Biochemist: The target is an AsnC/Lrp ligand binding domain-containing transcription regulator from Nitrososphaerota: MAEAYVLINCEIGSEEKVIEELKTIDGVNEVHGTFGAYDILAKVESDQVETLRETITWKIRKIGKIRSTLTLMGIEGQS

The starting antibody Fv, numbered sequentially along each chain, is: VH: EVQLQQSGPELVKPGASVKMSCKASGYEFEVQPMHWVKQKPGQGLEWIGYIWPIFDEIKYNEKFKGKATLTSDKSSSTAYMELSSLASEDSAVYYCARYELPLGLDYWGQGTLVTVSA VL: NIMMTQSPSSLAVSAGEKVTMSCKSSQSLYDEITERNQLAWYQQKPGQSPKLLIYWASNRYSGVPDRFTGSGSGTDFTLTISSVQAEDLAVYYCHQSYKPMTFGGGTKLEIK

Folding the sequences together gives this model.
Amino acid sequence: MAEAYVLINCEIGSEEKVIEELKTIDGVNEVHGTFGAYDILAKVESDQVETLRETITWKIRKIGKIRSTLTLMGIEGQS
Amino acid sequence: EVQLQQSGPELVKPGASVKMSCKASGYEFEVQPMHWVKQKPGQGLEWIGYIWPIFDEIKYNEKFKGKATLTSDKSSSTAYMELSSLASEDSAVYYCARYELPLGLDYWGQGTLVTVSA
Amino acid sequence: NIMMTQSPSSLAVSAGEKVTMSCKSSQSLYDEITERNQLAWYQQKPGQSPKLLIYWASNRYSGVPDRFTGSGSGTDFTLTISSVQAEDLAVYYCHQSYKPMTFGGGTKLEIK
């Protein structure tokens, strides 16, 4: 299971709509609103790294009202 | 303003267990992973694992599975590590360190010295 | 596991000299999804906790003097101190966060 975490900043006032859209994407398993440097933190999982990359680059980044994203790769799970 | 305050030194006997704490303040505890790192006297750094409270996620270095157990208490912003079946090779300083997404381990606790006496 | 090898294990220089130290990984640290090399450098002064210097191979963390420069990609990485100060006496560790996390063995820098 490949994992990635996406840090998202949105246009002011659009956070709830972006969260709703994120939750509709297959492979986006958790979405949390946050405070501080980022507005949203999302966990993305897939059995294949190429599907993970497609989810991030094609599905998440297409969501309107996102100002910026940054991606972290997860450490392969053992828990 | 970010502070990681670790519990005090432990002097323990072989075969015992010890549970140490890392109390965080000055940031959203749940959002940033908390890592644990071992350093034997005069030696290098060795990654133990992390706990990431917002996801209820825990990952271990394979070497430390069965030795270290990571937990946290979100309400007190405190991370814990328990070391079991202590032996002389477990004598070390143990650090907690916050992983500032997406950069790295930017804030470290002062370390907890564990001494396993024969 | 990704092995991280640092060289030299120690060195001594005079203040004002340029220092270069190496970190090599057994596998590429370049991640196509994040488009970053998952490599960081840490400084540990005697009796202190480590401090983050460099992330993503070449980005200086906030407050780090510009005499510290990270470079390299893939499997070969370098930390350079352009004009060593007395306060730079420390052990320097590289760290990979690609699969799973691993520190290098460290390079001890002494000031003559």

Structural biologist: All structures and binding effects here, however plausible, are computed rather than measured.

Biochemist: Heavy Ile54 rests against target His32, and light Thr34 against target Leu72 and Met73. Is heavy Ile54Asn/light Thr34Ser bad news for binding?

Structural biologist: Yes, predicted binding suffers badly, and no reliable pose emerges. Both substitutions remove nonpolar surface, which probably loosens the packing, though their effects can't be separated.

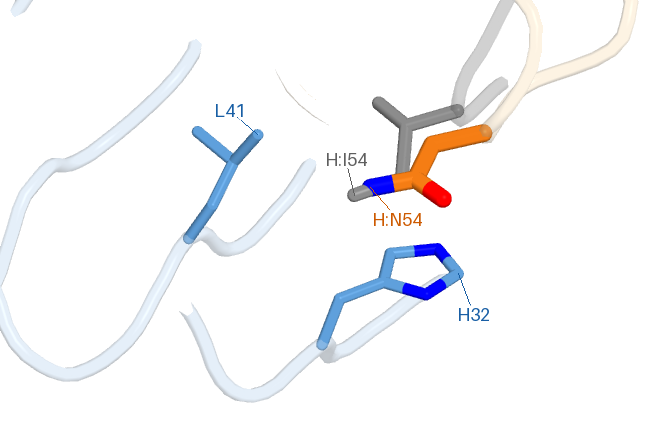
Heavy Ile54Asn near target His32 and Leu41, with the old side chain gray, the new one orange and target residues blue. These views use one predicted model apiece and draw its polar contacts as dashes; only those that persist from model to model count as bonds in the text.

Biochemist: Heavy Trp52 lies against target Tyr5 and Leu41. How would a Trp52Arg mutant fare?

Structural biologist: Likely far worse than the start, which remains the current lead. The complex can't be modelled with confidence. A flexible, charged side chain presumably makes a poor replacement for a broad ring on this hydrophobic strand surface.

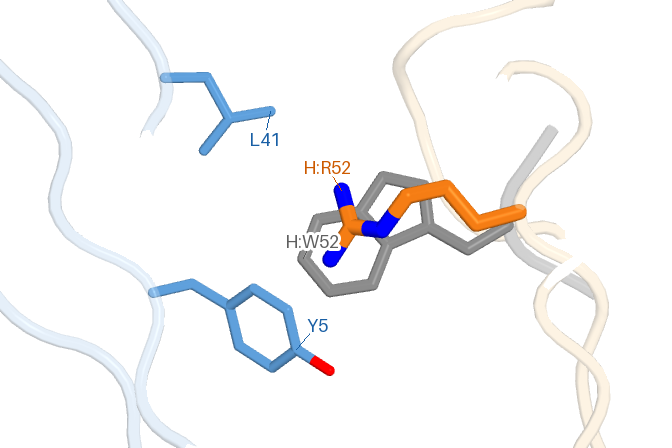
Heavy Trp52Arg laid onto the earlier design's pose, with target Tyr5 and Leu41.

Biochemist: Heavy Pro102, in CDR-H3, sits among target Leu7, Leu70 and Leu72. Does Pro102Gly weaken binding?

Structural biologist: No, predicted binding looks about the same, and the current lead stays. Glycine only grazes target Leu70 and Leu72. Light Asp31 and Ile33 lose target Met73 and Val49 respectively, while light Pro100 gains target Ile75, perhaps compensating.

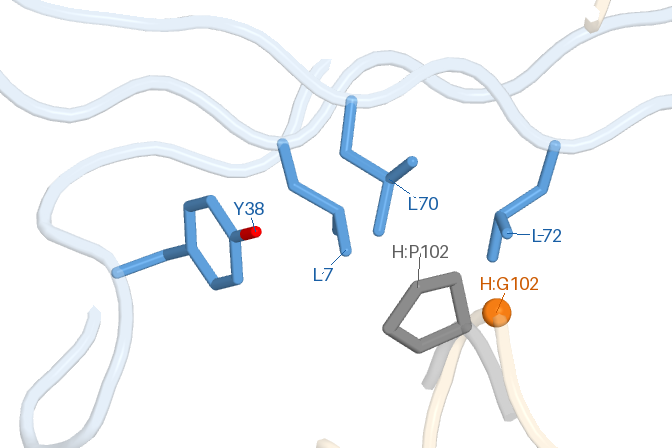
Heavy Pro102Gly with target Leu7, Tyr38, Leu70 and Leu72.

Biochemist: Heavy Phe55 nestles among target Tyr5, Glu30, His32, Leu41 and Lys43, and light Trp56 covers target Leu70. Is heavy Phe55Tyr/light Trp56Met bad news?

Structural biologist: Yes, modelled binding drops steeply, leaving no trustworthy pose. The added hydroxyl may not fit those close surroundings, but losing the light-chain ring could also matter.

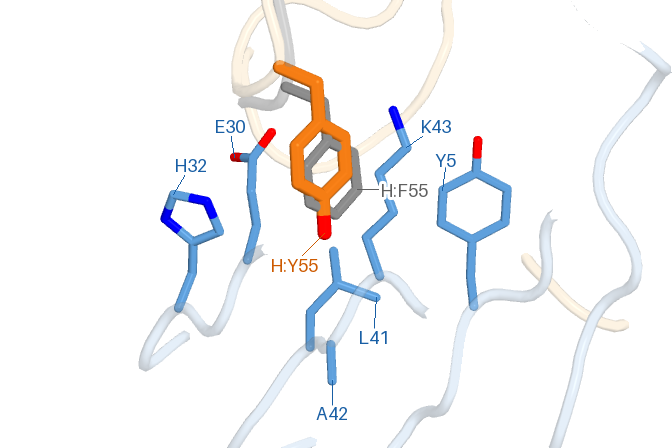
Heavy Phe55Tyr laid onto the earlier design's pose, with target Tyr5, Glu30, His32, Leu41, Ala42 and Lys43.

Biochemist: Light Arg36, in CDR-L1, has no lasting contact with the target. Were the binder to carry Arg36Ile, how would it do?

Structural biologist: Likely better, and this becomes the current lead. Isoleucine merely brushes target Thr71. Elsewhere, heavy Lys59 gains a hydrogen bond to the backbone of target Ile75, and heavy Tyr60 settles against target Gln78 with a backbone-to-backbone hydrogen bond. The benefit may be indirect, through better seating on that target loop.

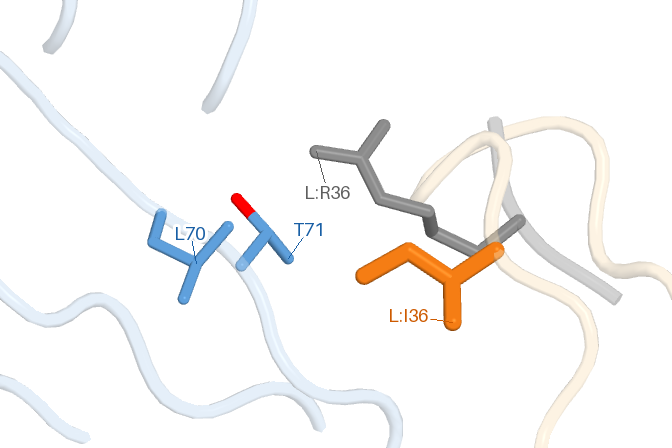
Light Arg36Ile with target Leu70 and Thr71.

Biochemist: Heavy Glu30 has no consistent target partner, while light Pro100 leans on target Glu76. Does heavy Glu30Thr/light Pro100Ala weaken binding?

Structural biologist: No, it is predicted to strengthen it, and both substitutions are kept. Heavy Thr30 still lacks a partner, and light Ala100 retains target Glu76. Heavy Trp47 gains contact with target Ile75, while heavy Leu101 loses target Leu41. Removing proline may let CDR-L3 relax, but neither substitution can be credited alone.

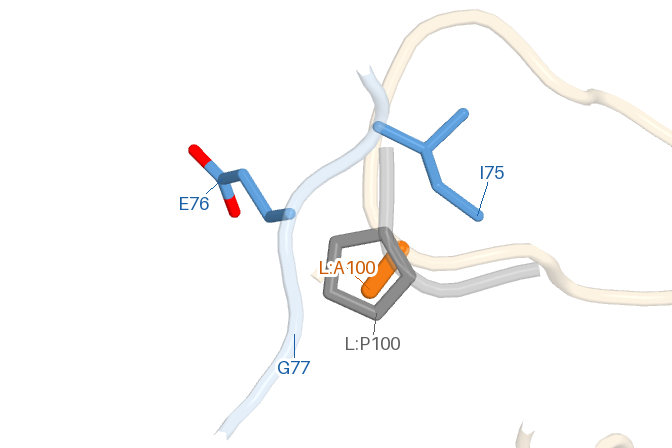
Light Pro100Ala with target Ile75, Glu76 and Gly77.

Biochemist: Light Thr34 now meets target Thr71 and Met73, and light Gln38 skims target Leu72. Is light Thr34Asn/Gln38Ile bad news?

Structural biologist: Yes, expected binding falls sharply. Light Asn34 contacts target Leu70 and Thr71, hydrogen bonding to the latter's backbone, while light Ile38 holds nothing. The pose shifts, and heavy Lys59 and Tyr60 lose their hydrogen bonds to the target loop, which probably outweighs the local gain.

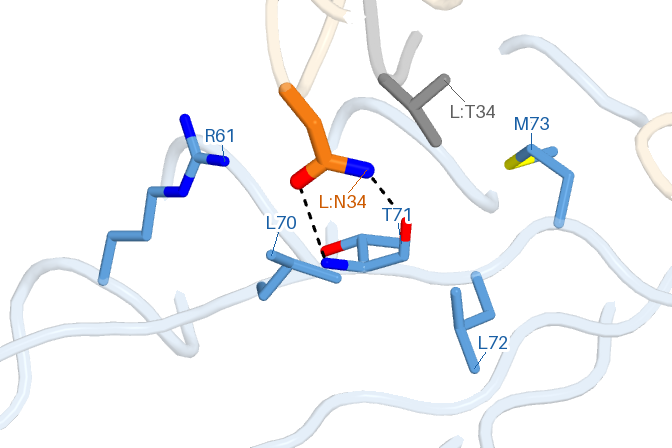
Light Thr34Asn with target Arg61, Leu70, Thr71, Leu72 and Met73.

Biochemist: Heavy Ile58 just reaches target Gln78 and Ser79, and heavy Tyr99 grazes target Leu72. How would heavy Ile58Phe/Tyr99Trp compare with the current lead?

Structural biologist: Likely worse. The new rings only brush target Ser79 and Leu72 respectively, and heavy Tyr60 loses target Ser79. The extra bulk seems to buy no useful packing.

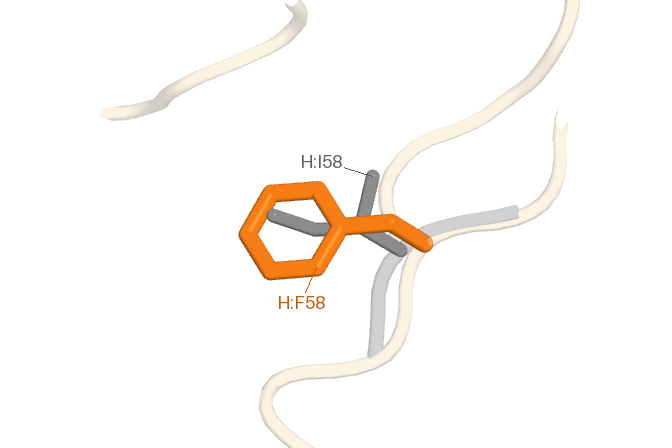
Heavy Ile58Phe, with no target residue close enough to be drawn.

Biochemist: Light Ala100 sits against target Glu76. Does Ala100Leu weaken binding?

Structural biologist: Yes, greatly, in the prediction. Leucine makes no stable contact, and target Ile75 loses its packing with heavy Trp47 and Tyr50 and its hydrogen bond from heavy Lys59. Since proline and alanine are both accommodated, leucine is probably too large to let this loop seat.

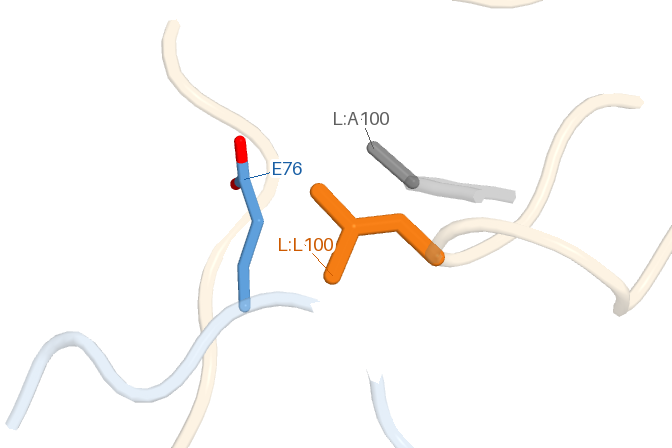
Light Ala100Leu with target Glu76.

Biochemist: Heavy Ile54 touches target His32, and light Lys99 forms a salt bridge with target Glu76. Is heavy Ile54Phe/light Lys99His bad news?

Structural biologist: Yes, computed binding is far poorer, with no dependable pose. Phenylalanine might crowd target His32, and a mostly neutral histidine would hardly sustain the salt bridge. Either could be responsible.

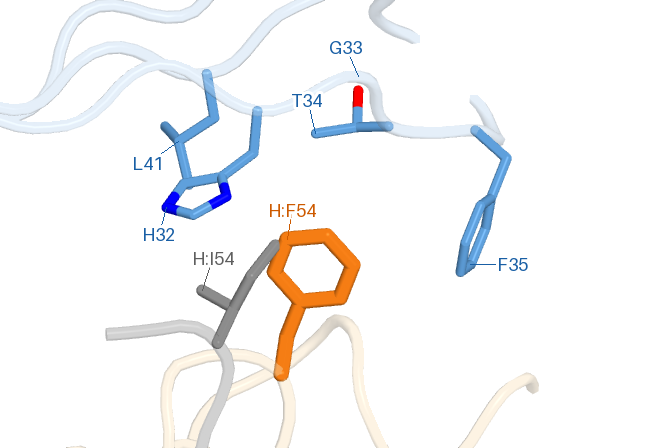
Heavy Ile54Phe with target His32, Gly33, Thr34, Phe35 and Leu41.

Biochemist: Heavy Phe55 occupies its niche by target Tyr5 and Leu41, and light Thr34 meets target Thr71 and Met73. How would heavy Phe55Tyr/light Thr34Ile fare?

Structural biologist: Likely far worse than the current lead, and its placement is uncertain. Suspicion of the tyrosine grows, although removing the light-chain threonine's hydroxyl may also cost something.

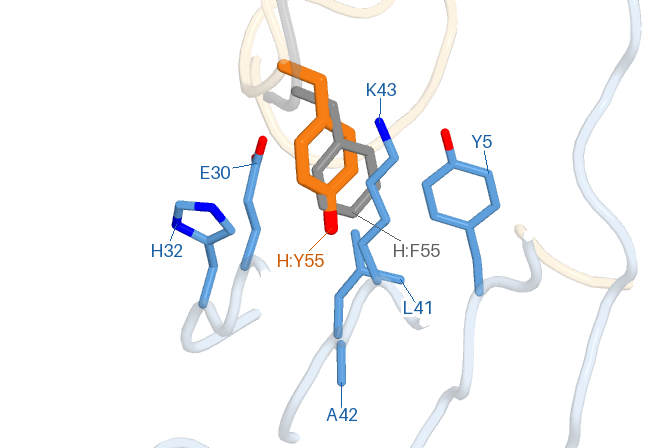
Heavy Phe55Tyr with target Tyr5, Glu30, His32, Leu41, Ala42 and Lys43.

Biochemist: Heavy Trp52 covers target Tyr5 and Leu41, while light Ile36 now has no regular contact. Does heavy Trp52Phe/light Ile36Lys weaken binding?

Structural biologist: Yes, the predicted loss is large. Phenylalanine keeps both partners and lysine finds none, but heavy Lys59, heavy Tyr60 and light Ala100 lose contacts with target Ile75, Gln78 and Glu76 respectively. Restoring a positive charge at light 36 may undo the earlier gain, or the smaller ring may seat the binder differently.

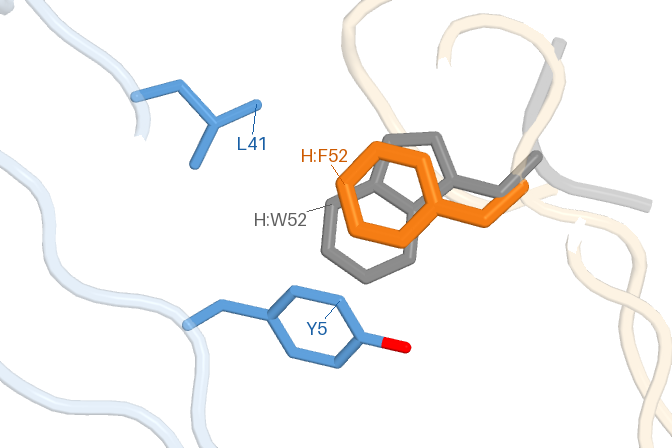
Heavy Trp52Phe with target Tyr5 and Leu41.

Biochemist: Heavy Glu28 lies against target Phe35 and hydrogen bonds to its backbone, while light Asp31 skims target Met73. Is heavy Glu28Asp/light Asp31Gln bad news?

Structural biologist: No, good news: predicted binding rises, making this the current lead. Heavy Asp28 lets go of the target, and heavy Trp52 loses target Leu41. However, light Gln31 rests on target Met73 and hydrogen bonds to target Gln78. The longer, neutral amide plausibly outweighs the losses, though no mutant isolates it.

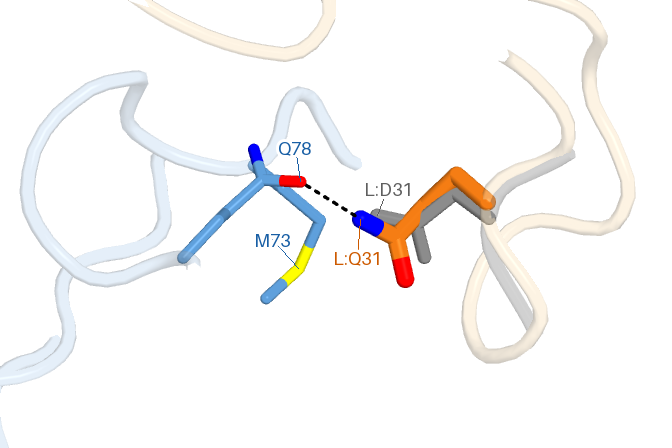
Light Asp31Gln with target Met73 and Gln78.

Biochemist: Light Tyr98 lies along target Gln78 and hydrogen bonds to it through its own backbone, while light Lys99 now only brushes target Ile75 and Gln78. How would light Tyr98Lys/Lys99Pro do?

Structural biologist: Likely far worse than the current lead. Light Lys98 scarcely reaches target Gly74, and light Pro99 only grazes target Glu76. Removing the ring and constraining the backbone probably spoil CDR-L3's hold on target Gln78.

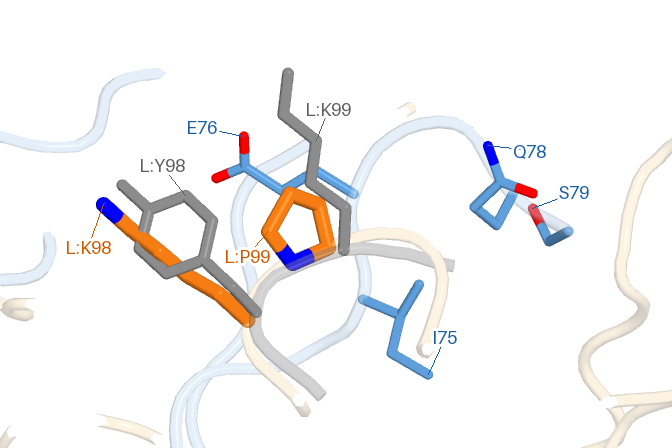
Light Tyr98Lys/Lys99Pro with target Ile75, Glu76, Gln78 and Ser79.

Biochemist: Heavy Val31 contacts target Thr34, and heavy Trp52 contacts target Tyr5. Does heavy Val31Ile/Trp52Leu weaken binding?

Structural biologist: Yes, severely by prediction, and no convincing pose remains. Like arginine and phenylalanine, leucine may fail to replace tryptophan's broad face, though the larger residue at heavy 31 could contribute.

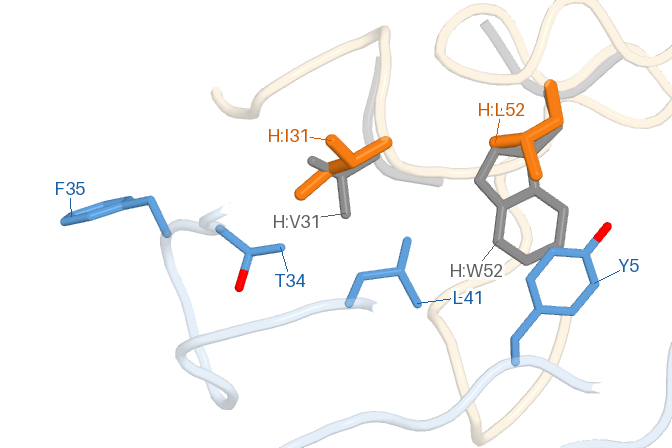
Heavy Val31Ile/Trp52Leu with target Tyr5, Thr34, Phe35 and Leu41.

Biochemist: Heavy Phe55 still sits among target Tyr5, Glu30, His32, Leu41 and Lys43, and light Lys99 skims target Ile75 and Gln78. Is heavy Phe55Tyr/light Lys99Met bad news?

Structural biologist: Yes, modelled binding suffers heavily, again without a reliable pose. Tyrosine is the common factor in three such mutants, so its hydroxyl is the likeliest cause, although it never appears alone.

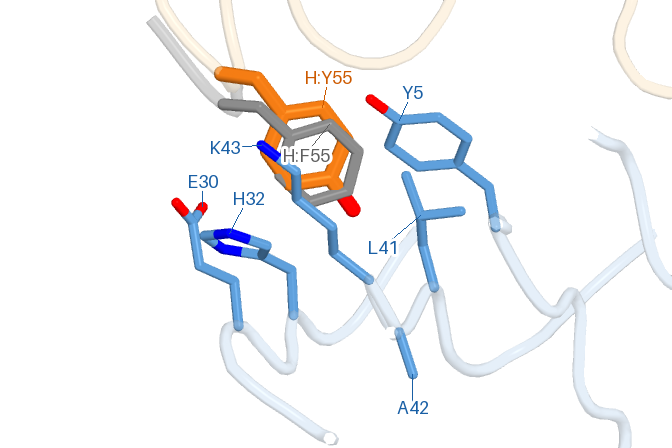
Heavy Phe55Tyr amid target Tyr5, Glu30, His32, Leu41, Ala42 and Lys43.

Biochemist: Which design comes out best overall?

Structural biologist: The one carrying heavy Glu28Asp/Glu30Thr and light Asp31Gln/Arg36Ile/Pro100Ala. It is predicted to bind far better than the start, with a confidently modelled interface. Its sequence is: VH: EVQLQQSGPELVKPGASVKMSCKASGYDFTVQPMHWVKQKPGQGLEWIGYIWPIFDEIKYNEKFKGKATLTSDKSSSTAYMELSSLASEDSAVYYCARYELPLGLDYWGQGTLVTVSA VL: NIMMTQSPSSLAVSAGEKVTMSCKSSQSLYQEITEINQLAWYQQKPGQSPKLLIYWASNRYSGVPDRFTGSGSGTDFTLTISSVQAEDLAVYYCHQSYKAMTFGGGTKLEIK

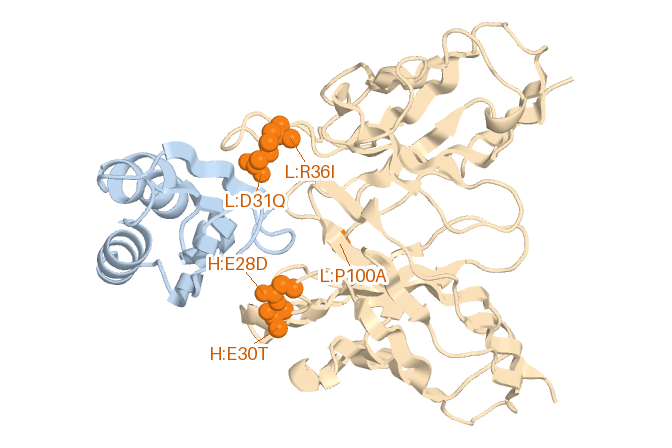
The whole final complex, with the target pale blue, the binder pale orange and side chains that differ from the start as orange spheres.

Biochemist: So what does this target want from a binder?

Structural biologist: On its strands, the predictions favor hydrophobic cover from CDR-H2: heavy Trp52 on target Tyr5, heavy Ile54 on target His32, and heavy Phe55 in the niche around target Leu41. Beside them, heavy Glu57 hydrogen bonds to target Tyr5 and pairs with target Lys43, while heavy Lys59 pairs with target Glu3, though neither is varied. Light Trp56 and heavy Pro102 cover target Leu70, with glycine tolerated in place of that proline.

From target Thr71 to Gln78, they favor threonine at light 34, a long neutral amide at light 31, tyrosine at light 98 and a small residue at light 100, supported by isoleucine rather than a positive charge at light 36.

They argue against replacing heavy Trp52 or putting bulk at light 100. On the evidence of paired substitutions, they also disfavor a hydroxyl at heavy 55, a polar or aromatic residue at heavy 54, and local gains that cost the hold on the target's Ile75 to Gln78 loop.